# An antibody Fv against a Hahella monooxygenase

The target is antibiotic biosynthesis monooxygenase from Hahella, or possibly one domain of it: MIRIIIERYVDNSLEEHYETAAKRILQGAVQAPGFISGESLRDMQDSTHRVLLSTWATVQHWQQWHSSPQRHALMAELAPMLEREEKVTLLDHYD

The starting Fv, numbered sequentially along each chain: VH: EVQLVESGGGLVQPGGSLRLSCEASEITISYNFMNWVRQAPGKGLEWVSIIYPSGSTYYADSVKGRFTISRDNSKNTMYLQMNSLRAEDTAVYYCARLDPKKGLEFWGQGTLVTVSS VL: QSVLTQPPSVSAAPGQKVTISCSGSSSNIGKLRVSWYQQLPGTAPKLLIYDNSKRPSGIPDRFSGSKSGTSATLGITGLQTGDEADYYCGTLGSGILATVFGGGTKLTVL

Modelled complex:
Amino acid sequence: MIRIIIERYVDNSLEEHYETAAKRILQGAVQAPGFISGESLRDMQDSTHRVLLSTWATVQHWQQWHSSPQRHALMAELAPMLEREEKVTLLDHYD
Amino acid sequence: EVQLVESGGGLVQPGGSLRLSCEASEITISYNFMNWVRQAPGKGLEWVSIIYPSGSTYYADSVKGRFTISRDNSKNTMYLQMNSLRAEDTAVYYCARLDPKKGLEFWGQGTLVTVSS
Amino acid sequence: QSVLTQPPSVSAAPGQKVTISCSGSSSNIGKLRVSWYQQLPGTAPKLLIYDNSKRPSGIPDRFSGSKSGTSATLGITGLQTGDEADYYCGTLGSGILATVFGGGTKLTVL
């Protein structure tokens, strides 16, 4: 199992539009092979800072979803609402 | 440079139909918020319709049920199917690309639709 | 009737300055970004100002925008005869990304 952190900074005037688009991407991810769980979180000190935590069976499953035509199309709606490109961090267990 | 080129305007009778086209270059229509905006002769700008990258479509109340926005991604072309046309639909029709943070950033040259007996 | 109200016309001499107002409400200008569009005679509109006060590339700094409360203002200094145009304010909707335009203001440079 691996953990994925996605960090986004959403334009202040587009939060409702962002949430609608982000829900569609999450709905796609839930159906993707290897998806285990996900949470959508908001930074309590910066309401524009949004964090998605997800758990995937393998790196290959995450990479297949992340590079998929489906995700690319859904991101085309969401990305214009961000202040900057999303940051993706892949995490594994050690020891 | 980004170019949007409308076509398909002309003279049509009330109750008739017409299909407008907007061909894009340097941007991909299916990745963008694409709009139709119209302007009646001597009048102001009126938003008509939008298609989202997701394919979701929305319309001004004045055209709901009569107009349909669509696209053909293989041709990088957006369409406006106009049915049950009325005299008040007489206008120059522009296609425009929306950046949600900026507004209608790119505009075509417009195509004239005249609805008259 | 537009929900964004602009004066129908304004005029000023070359070299002077002019302001064009856009009045709305707390549900639109009060909470939404304002854009301005310039439409020269016989041409398509173009984006002139976005995010209340920002200029796209290629727009000279004699064009300015501001917003206060439920009102927005386009300012033009150093007027040129080529500035003679119709000017529209606009906002995006909060539910769908529909553009709402003001009624437009005709600028005459005398």

All structures and binding outcomes described here are computed, and none has been measured.

## CDR-H2 near target R24 and E77

The first trial makes the mutation VH S56T in CDR-H2, where serine only grazes the target's R24. (Binder residues carry VH or VL, and unprefixed residues belong to the target.) In terms of predicted binding, this is neither a gain nor a loss, and the starting design remains the incumbent, the best so far. Threonine also grazes R24, so an extra methyl group apparently adds too little reach to matter.

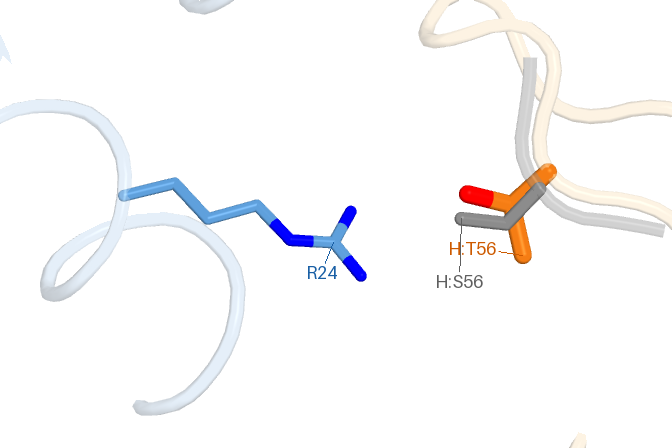
VH S56T beside target R24, with the old side chain in gray, the new one in orange and target residues in blue. In every panel, a dashed line is a polar contact in that particular model; some don't hold up in repeat predictions, and the text doesn't count them.

VH S54P replaces a serine that hydrogen-bonds to R24 and E77, engaging the latter through its backbone too. The computed verdict is stabilizing for binding, and this variant becomes the incumbent. Proline gives up those bonds and packs against L74 and E77. Elsewhere, VL K31 gains a salt bridge to E16, while VH Y31 loses contact with A76. A compact ring that stiffens the loop and fits the helix surface may be worth more than exposed hydrogen bonds, for which water competes.

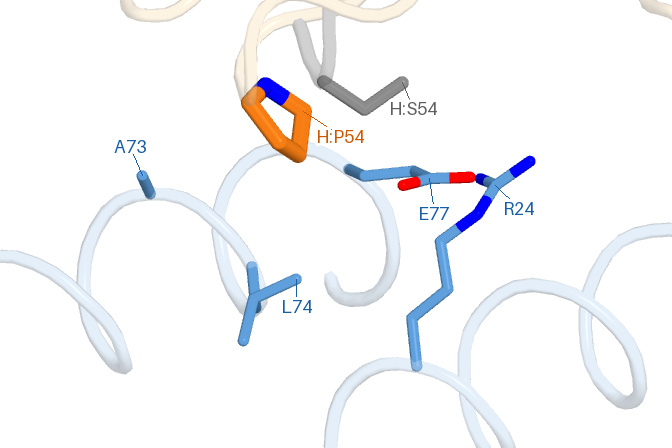
VH S54P with target R24, A73, L74 and E77.

## CDR-L3 at target H17

VL L97R puts arginine in place of a CDR-L3 leucine that rests against the helical residue H17. Scoring suggests much poorer binding, so leucine stays. The variant cannot be placed reliably on the target, leaving no contacts to inspect. A long, charged side chain is plausibly a poor substitute for a nonpolar one against the histidine ring.

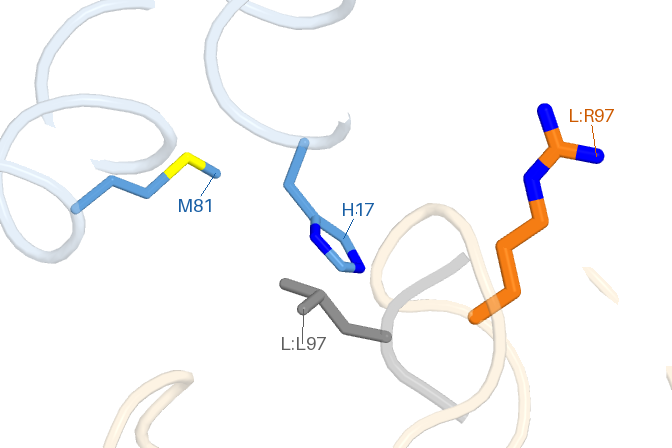
VL L97R with target H17 and M81.

## The heavy chain around target E77 and R24

The next trial combines VH Y52E, VH P53V and VL L97I. The tyrosine packs against E77, the proline against A76 and E77, and the leucine against H17. The predicted outcome is a large loss of affinity, and all three are set aside. No dependable complex emerges. Glutamate beside E77 could be repelled, but the trial cannot apportion blame.

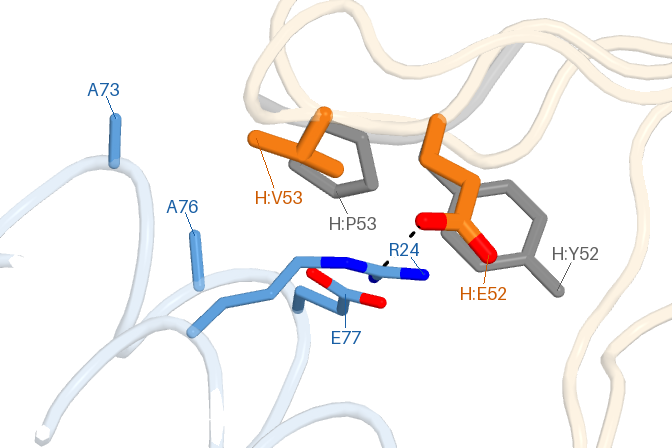
VH P53V and VH Y52E with target R24, A73, A76 and E77.

VH F33L, VH Y52L and VH P53V together replace three rings that lie against E77, the first from CDR-H1, with the proline also touching A76. For predicted binding, this is a long step backward from the incumbent, which stands. The binding geometry is again uncertain. All three replacements are nonpolar, which hints that this patch needs shape or rigidity as well as hydrophobicity.

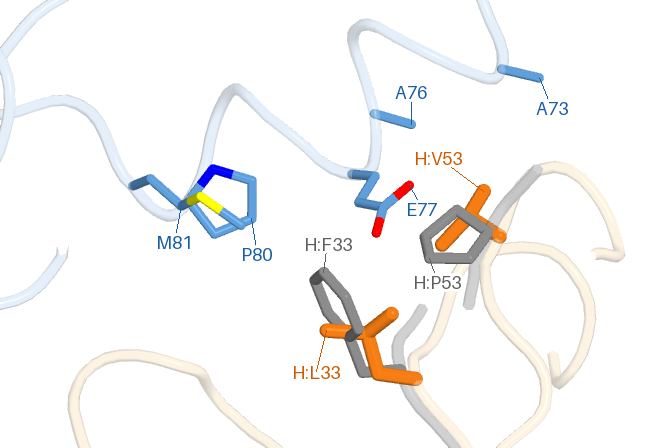
VH P53V and VH F33L with target A73, A76, E77, P80 and M81.

VH S56E returns to the serine that only brushes R24. The mutation is computed to stabilize binding and is carried forward. Glutamate packs against R24, and VH Y31 regains its contact with A76. The longer side chain seems to bridge a gap that serine and threonine leave open. Its negative charge may also suit arginine, although no salt bridge is seen in this model.

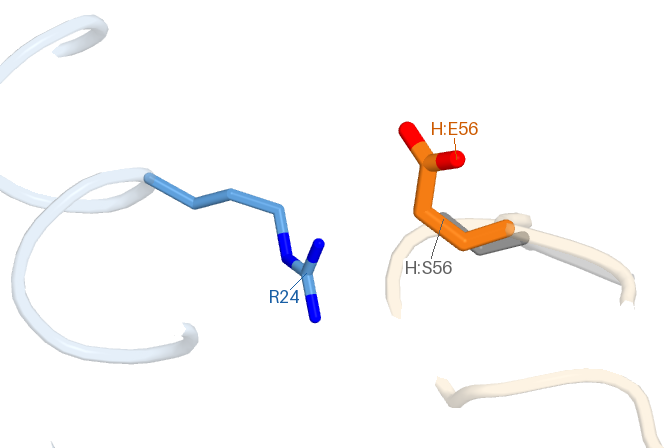
VH S56E with target R24.

VH F33P exchanges the phenylalanine that lies against E77 for proline. Scoring points to far weaker binding, and the incumbent is unchanged. The model settles on no clear arrangement of the partners. Proline removes the aromatic surface and constrains the backbone, and either effect could be responsible.

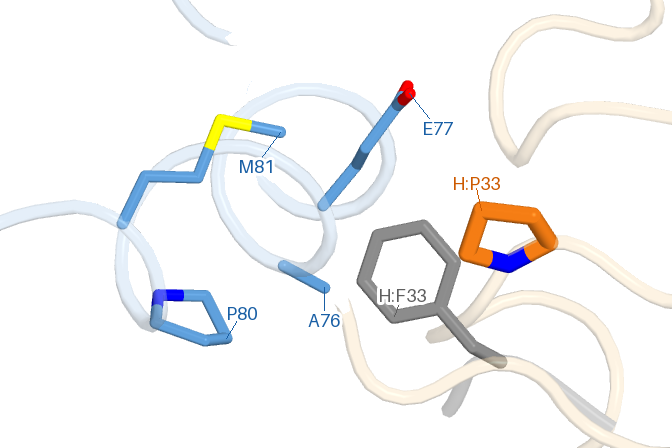
VH F33P with target A76, E77, P80 and M81.

## The rim near target H17, R24 and H72

VH T28S, VH Y58D and VL G95L arrive together. The threonine has no lasting target contact, the tyrosine skims R24, and the CDR-L3 glycine skims H17. The prediction is a gain of affinity, and all three enter the incumbent.

Neither VH S28 nor VH D58 holds a steady contact, whereas VL L95 packs against E16 and hydrogen-bonds to H17 through its backbone. VL G93 loses its own backbone bond to H17. Packing also spreads, with VH Y31 reaching A73, VH F33 reaching P80 and VH Y52 reaching H17. The leucine offers the most visible explanation, but no variant separates it from its companions.

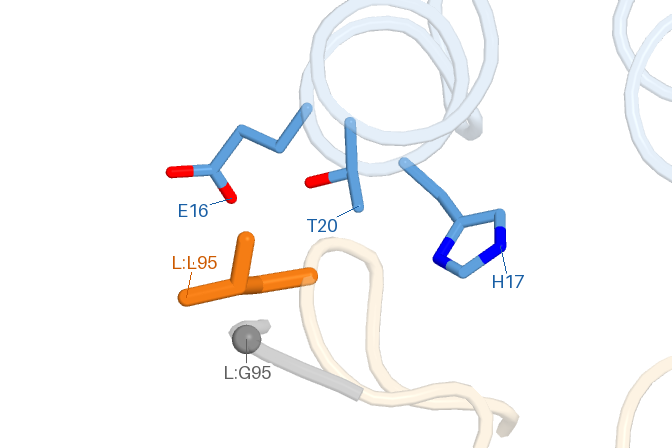
VL G95L with target E16, H17 and T20.

VH Y31K removes a CDR-H1 tyrosine that now hydrogen-bonds to H72 and packs against H72, A73 and A76. Predicted binding is about level with the incumbent, which keeps its tyrosine. Lysine makes only glancing contact with A76. The tyrosine's contacts look substantial, yet they seem to contribute little on balance.

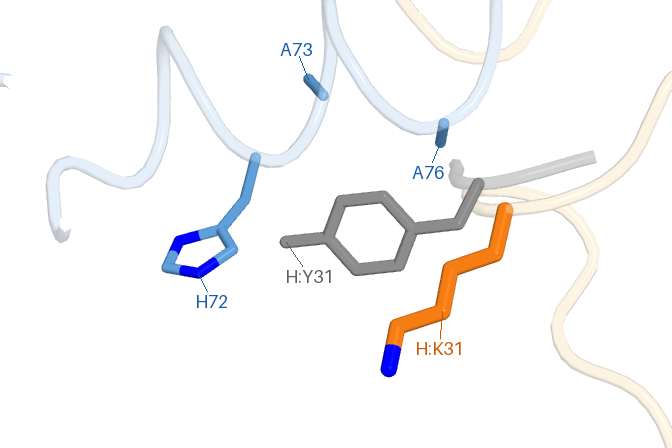
VH Y31K with target H72, A73 and A76.

## Along the target surface from A73 to M81

VH P54M replaces the proline seated on L74 and E77. The computed verdict is strongly destabilizing for binding, so proline is retained. Methionine keeps both contacts and adds packing against A73 and a backbone hydrogen bond to E77. VH E56 forms a salt bridge with R24, and VL G93 bonds to H17 again.

However, VH Y52 leaves H17, VH P100 leaves M81, and VL S94 loses a hydrogen bond to E16. Since proline outperforms both serine and methionine, its control of the loop's shape probably matters more than additional local contacts.

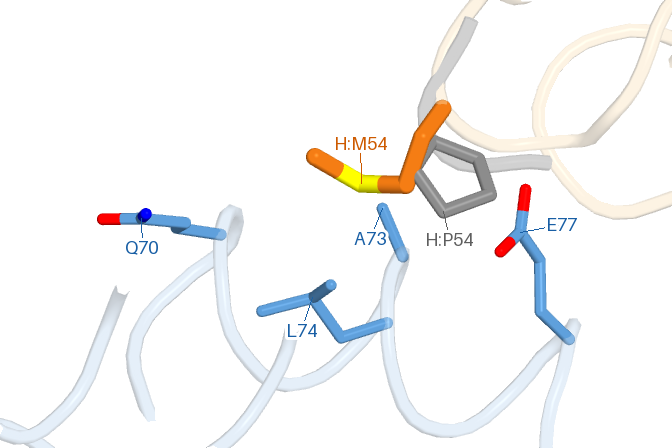
VH P54M with target Q70, A73, L74 and E77.

Another trial joins VH Y31K, VH P100R and VL S94T. The tyrosine contacts H72, A73 and A76, and the CDR-H3 proline packs against L14, P80 and M81. The serine hydrogen-bonds to E16 and shares a backbone-to-backbone bond with H17. Scoring suggests a steep fall in binding, and none is adopted. No trustworthy pose results. Because VH Y31K is neutral alone, suspicion falls on the other two or on the combination. Arginine seems ill suited to the proline's nonpolar surroundings.

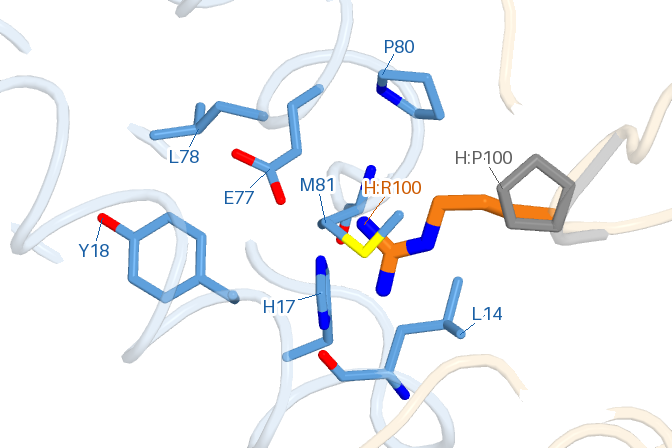
VH P100R, laid onto the earlier design's pose, with target L14, H17, Y18, E77, L78, P80 and M81.

VH P53V now appears alone, replacing the proline against A76 and E77. The predicted loss of affinity is large, and the incumbent holds. Valine touches the same two residues, but VH F33 loses P80, VH Y52 loses H17 and VH K101 loses L14. The VH E56 salt bridge to R24 and the VL G93 bond to H17 appear without rescuing it. This proline probably shapes CDR-H2 and thereby seats the whole Fv. Valine here may also have contributed to the earlier losses with VH Y52E and VH Y52L.

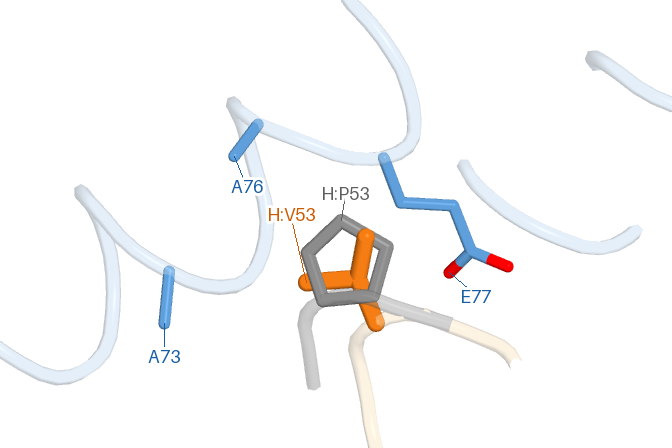
VH P53V with target A73, A76 and E77.

VH Y31N puts a small amide in place of the tyrosine on H72, A73 and A76. Predicted binding neither improves nor declines appreciably, so the incumbent stays. Asparagine just brushes H72 and A76. Together with the lysine result, this suggests a tolerant position at the edge of the interface.

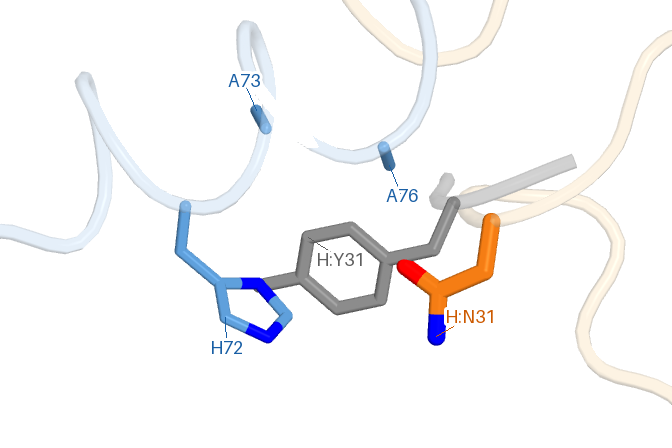
VH Y31N with target H72, A73 and A76.

## CDR-H3 and the light chain around target D11 to H17

VH Y31R, VH P100D and VL R33W change three loops at once. The tyrosine lies on H72, A73 and A76, and the proline on L14, P80 and M81. The CDR-L1 arginine forms a salt bridge with D11 and a hydrogen bond with S13, both in a target loop. The set is computed to destabilize binding severely and is dropped. The complex is too uncertain to read. Placing a charge on a nonpolar patch and removing the partner of D11 are both plausible causes, though neither is tested alone.

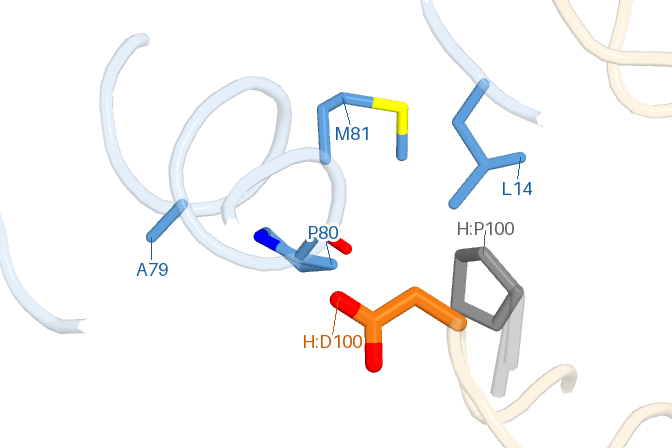
VH P100D, laid onto the earlier design's pose, with target L14, A79, P80 and M81.

VH E56W, VH K101I and VL L97F make up the next trial. The glutamate packs against R24 and the leucine against H17, while the CDR-H3 lysine lies along D11 and L14 and hydrogen-bonds to the backbone of L82. Scoring indicates much poorer binding, leaving the incumbent in place. No convincing placement is found. Isoleucine cannot supply lysine's side-chain hydrogen bond, and the two aromatic rings may crowd their sites, but their separate effects are unknown.

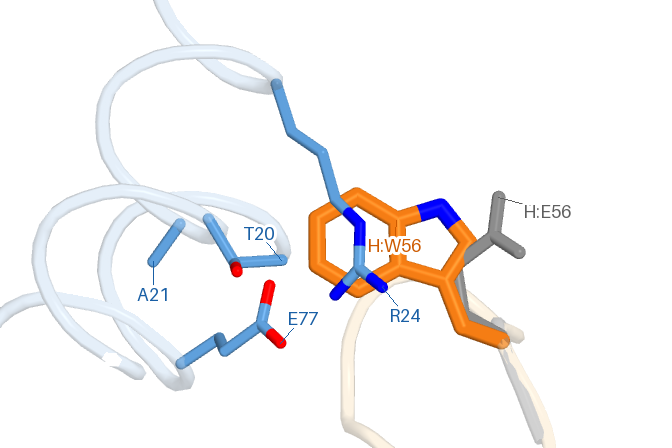
VH E56W, laid onto the earlier design's pose, with target T20, A21, R24 and E77.

VL L97I, on its own, swaps the leucine against H17 for its isomer. The predicted outcome is a large drop in affinity, and leucine is kept. Isoleucine still packs against H17, VL K31 gains a salt bridge to E16, and VL G93 bonds to H17. Yet VH Y31 loses A73, VH Y52 loses H17 and VH P100 loses M81. Branching closer to the backbone may shift how the Fv sits. With arginine also unfavorable, the site appears to need leucine's particular shape.

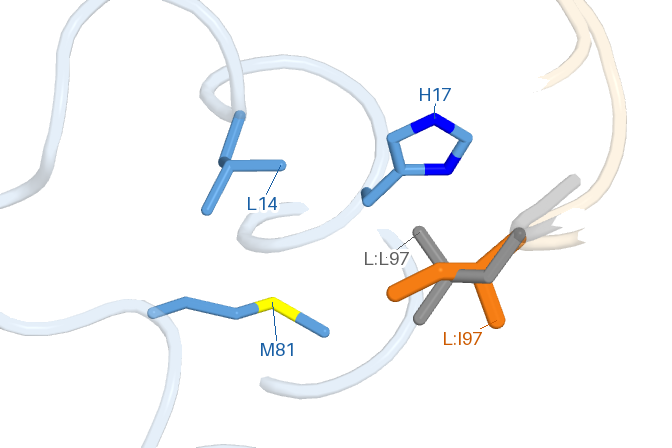
VL L97I with target L14, H17 and M81.

## What the target asks of a binder

The best design overall carries VH T28S, VH S54P, VH S56E, VH Y58D and VL G95L. It is predicted to bind far better than the starting Fv, with a confidently modelled interface.

Its sequence is: VH: EVQLVESGGGLVQPGGSLRLSCEASEISISYNFMNWVRQAPGKGLEWVSIIYPPGETDYADSVKGRFTISRDNSKNTMYLQMNSLRAEDTAVYYCARLDPKKGLEFWGQGTLVTVSS VL: QSVLTQPPSVSAAPGQKVTISCSGSSSNIGKLRVSWYQQLPGTAPKLLIYDNSKRPSGIPDRFSGSKSGTSATLGITGLQTGDEADYYCGTLGSLILATVFGGGTKLTVL

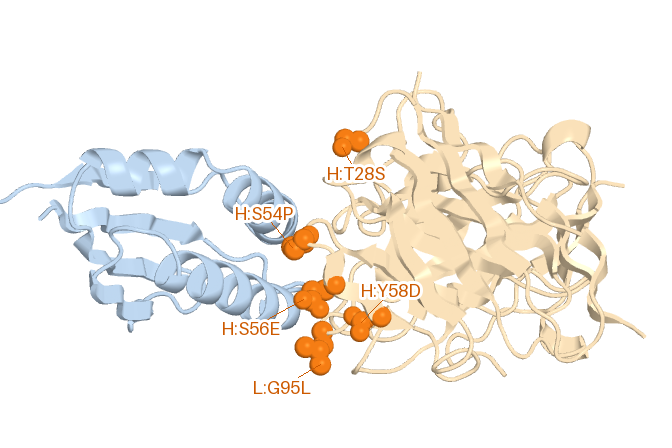
The final complex, with the target in pale blue, the binder in pale orange and side chains that differ from the start as orange spheres.

The predictions favor a ring-rich heavy-chain surface against target L74, A76 and E77. Single mutations support prolines at VH 53 and VH 54 and phenylalanine at VH 33, while VH Y52 spans E77 and H17 in the best model. Near R24 they favor glutamate at VH 56, and against H17, leucine specifically at VL 97. VH 31 is permissive, accepting lysine or asparagine about as well as tyrosine.

Other preferences rest only on combined mutations and modelled contacts. These are leucine at VL 95 beside E16, serine at VL 94 for hydrogen bonds to E16 and H17, proline at VH 100 on the nonpolar L14, P80 and M81, and the positive VH K101 and VL R33 near D11.

The predictions argue against replacing the CDR-H2 prolines, putting proline at VH 33, or introducing charge or altered branching at VL 97, and more tentatively against charge at VH 100. An added salt bridge is no assurance of better predicted binding, since several much poorer variants gain one while losing packing elsewhere. The favored design keeps its fit across both target helices at once.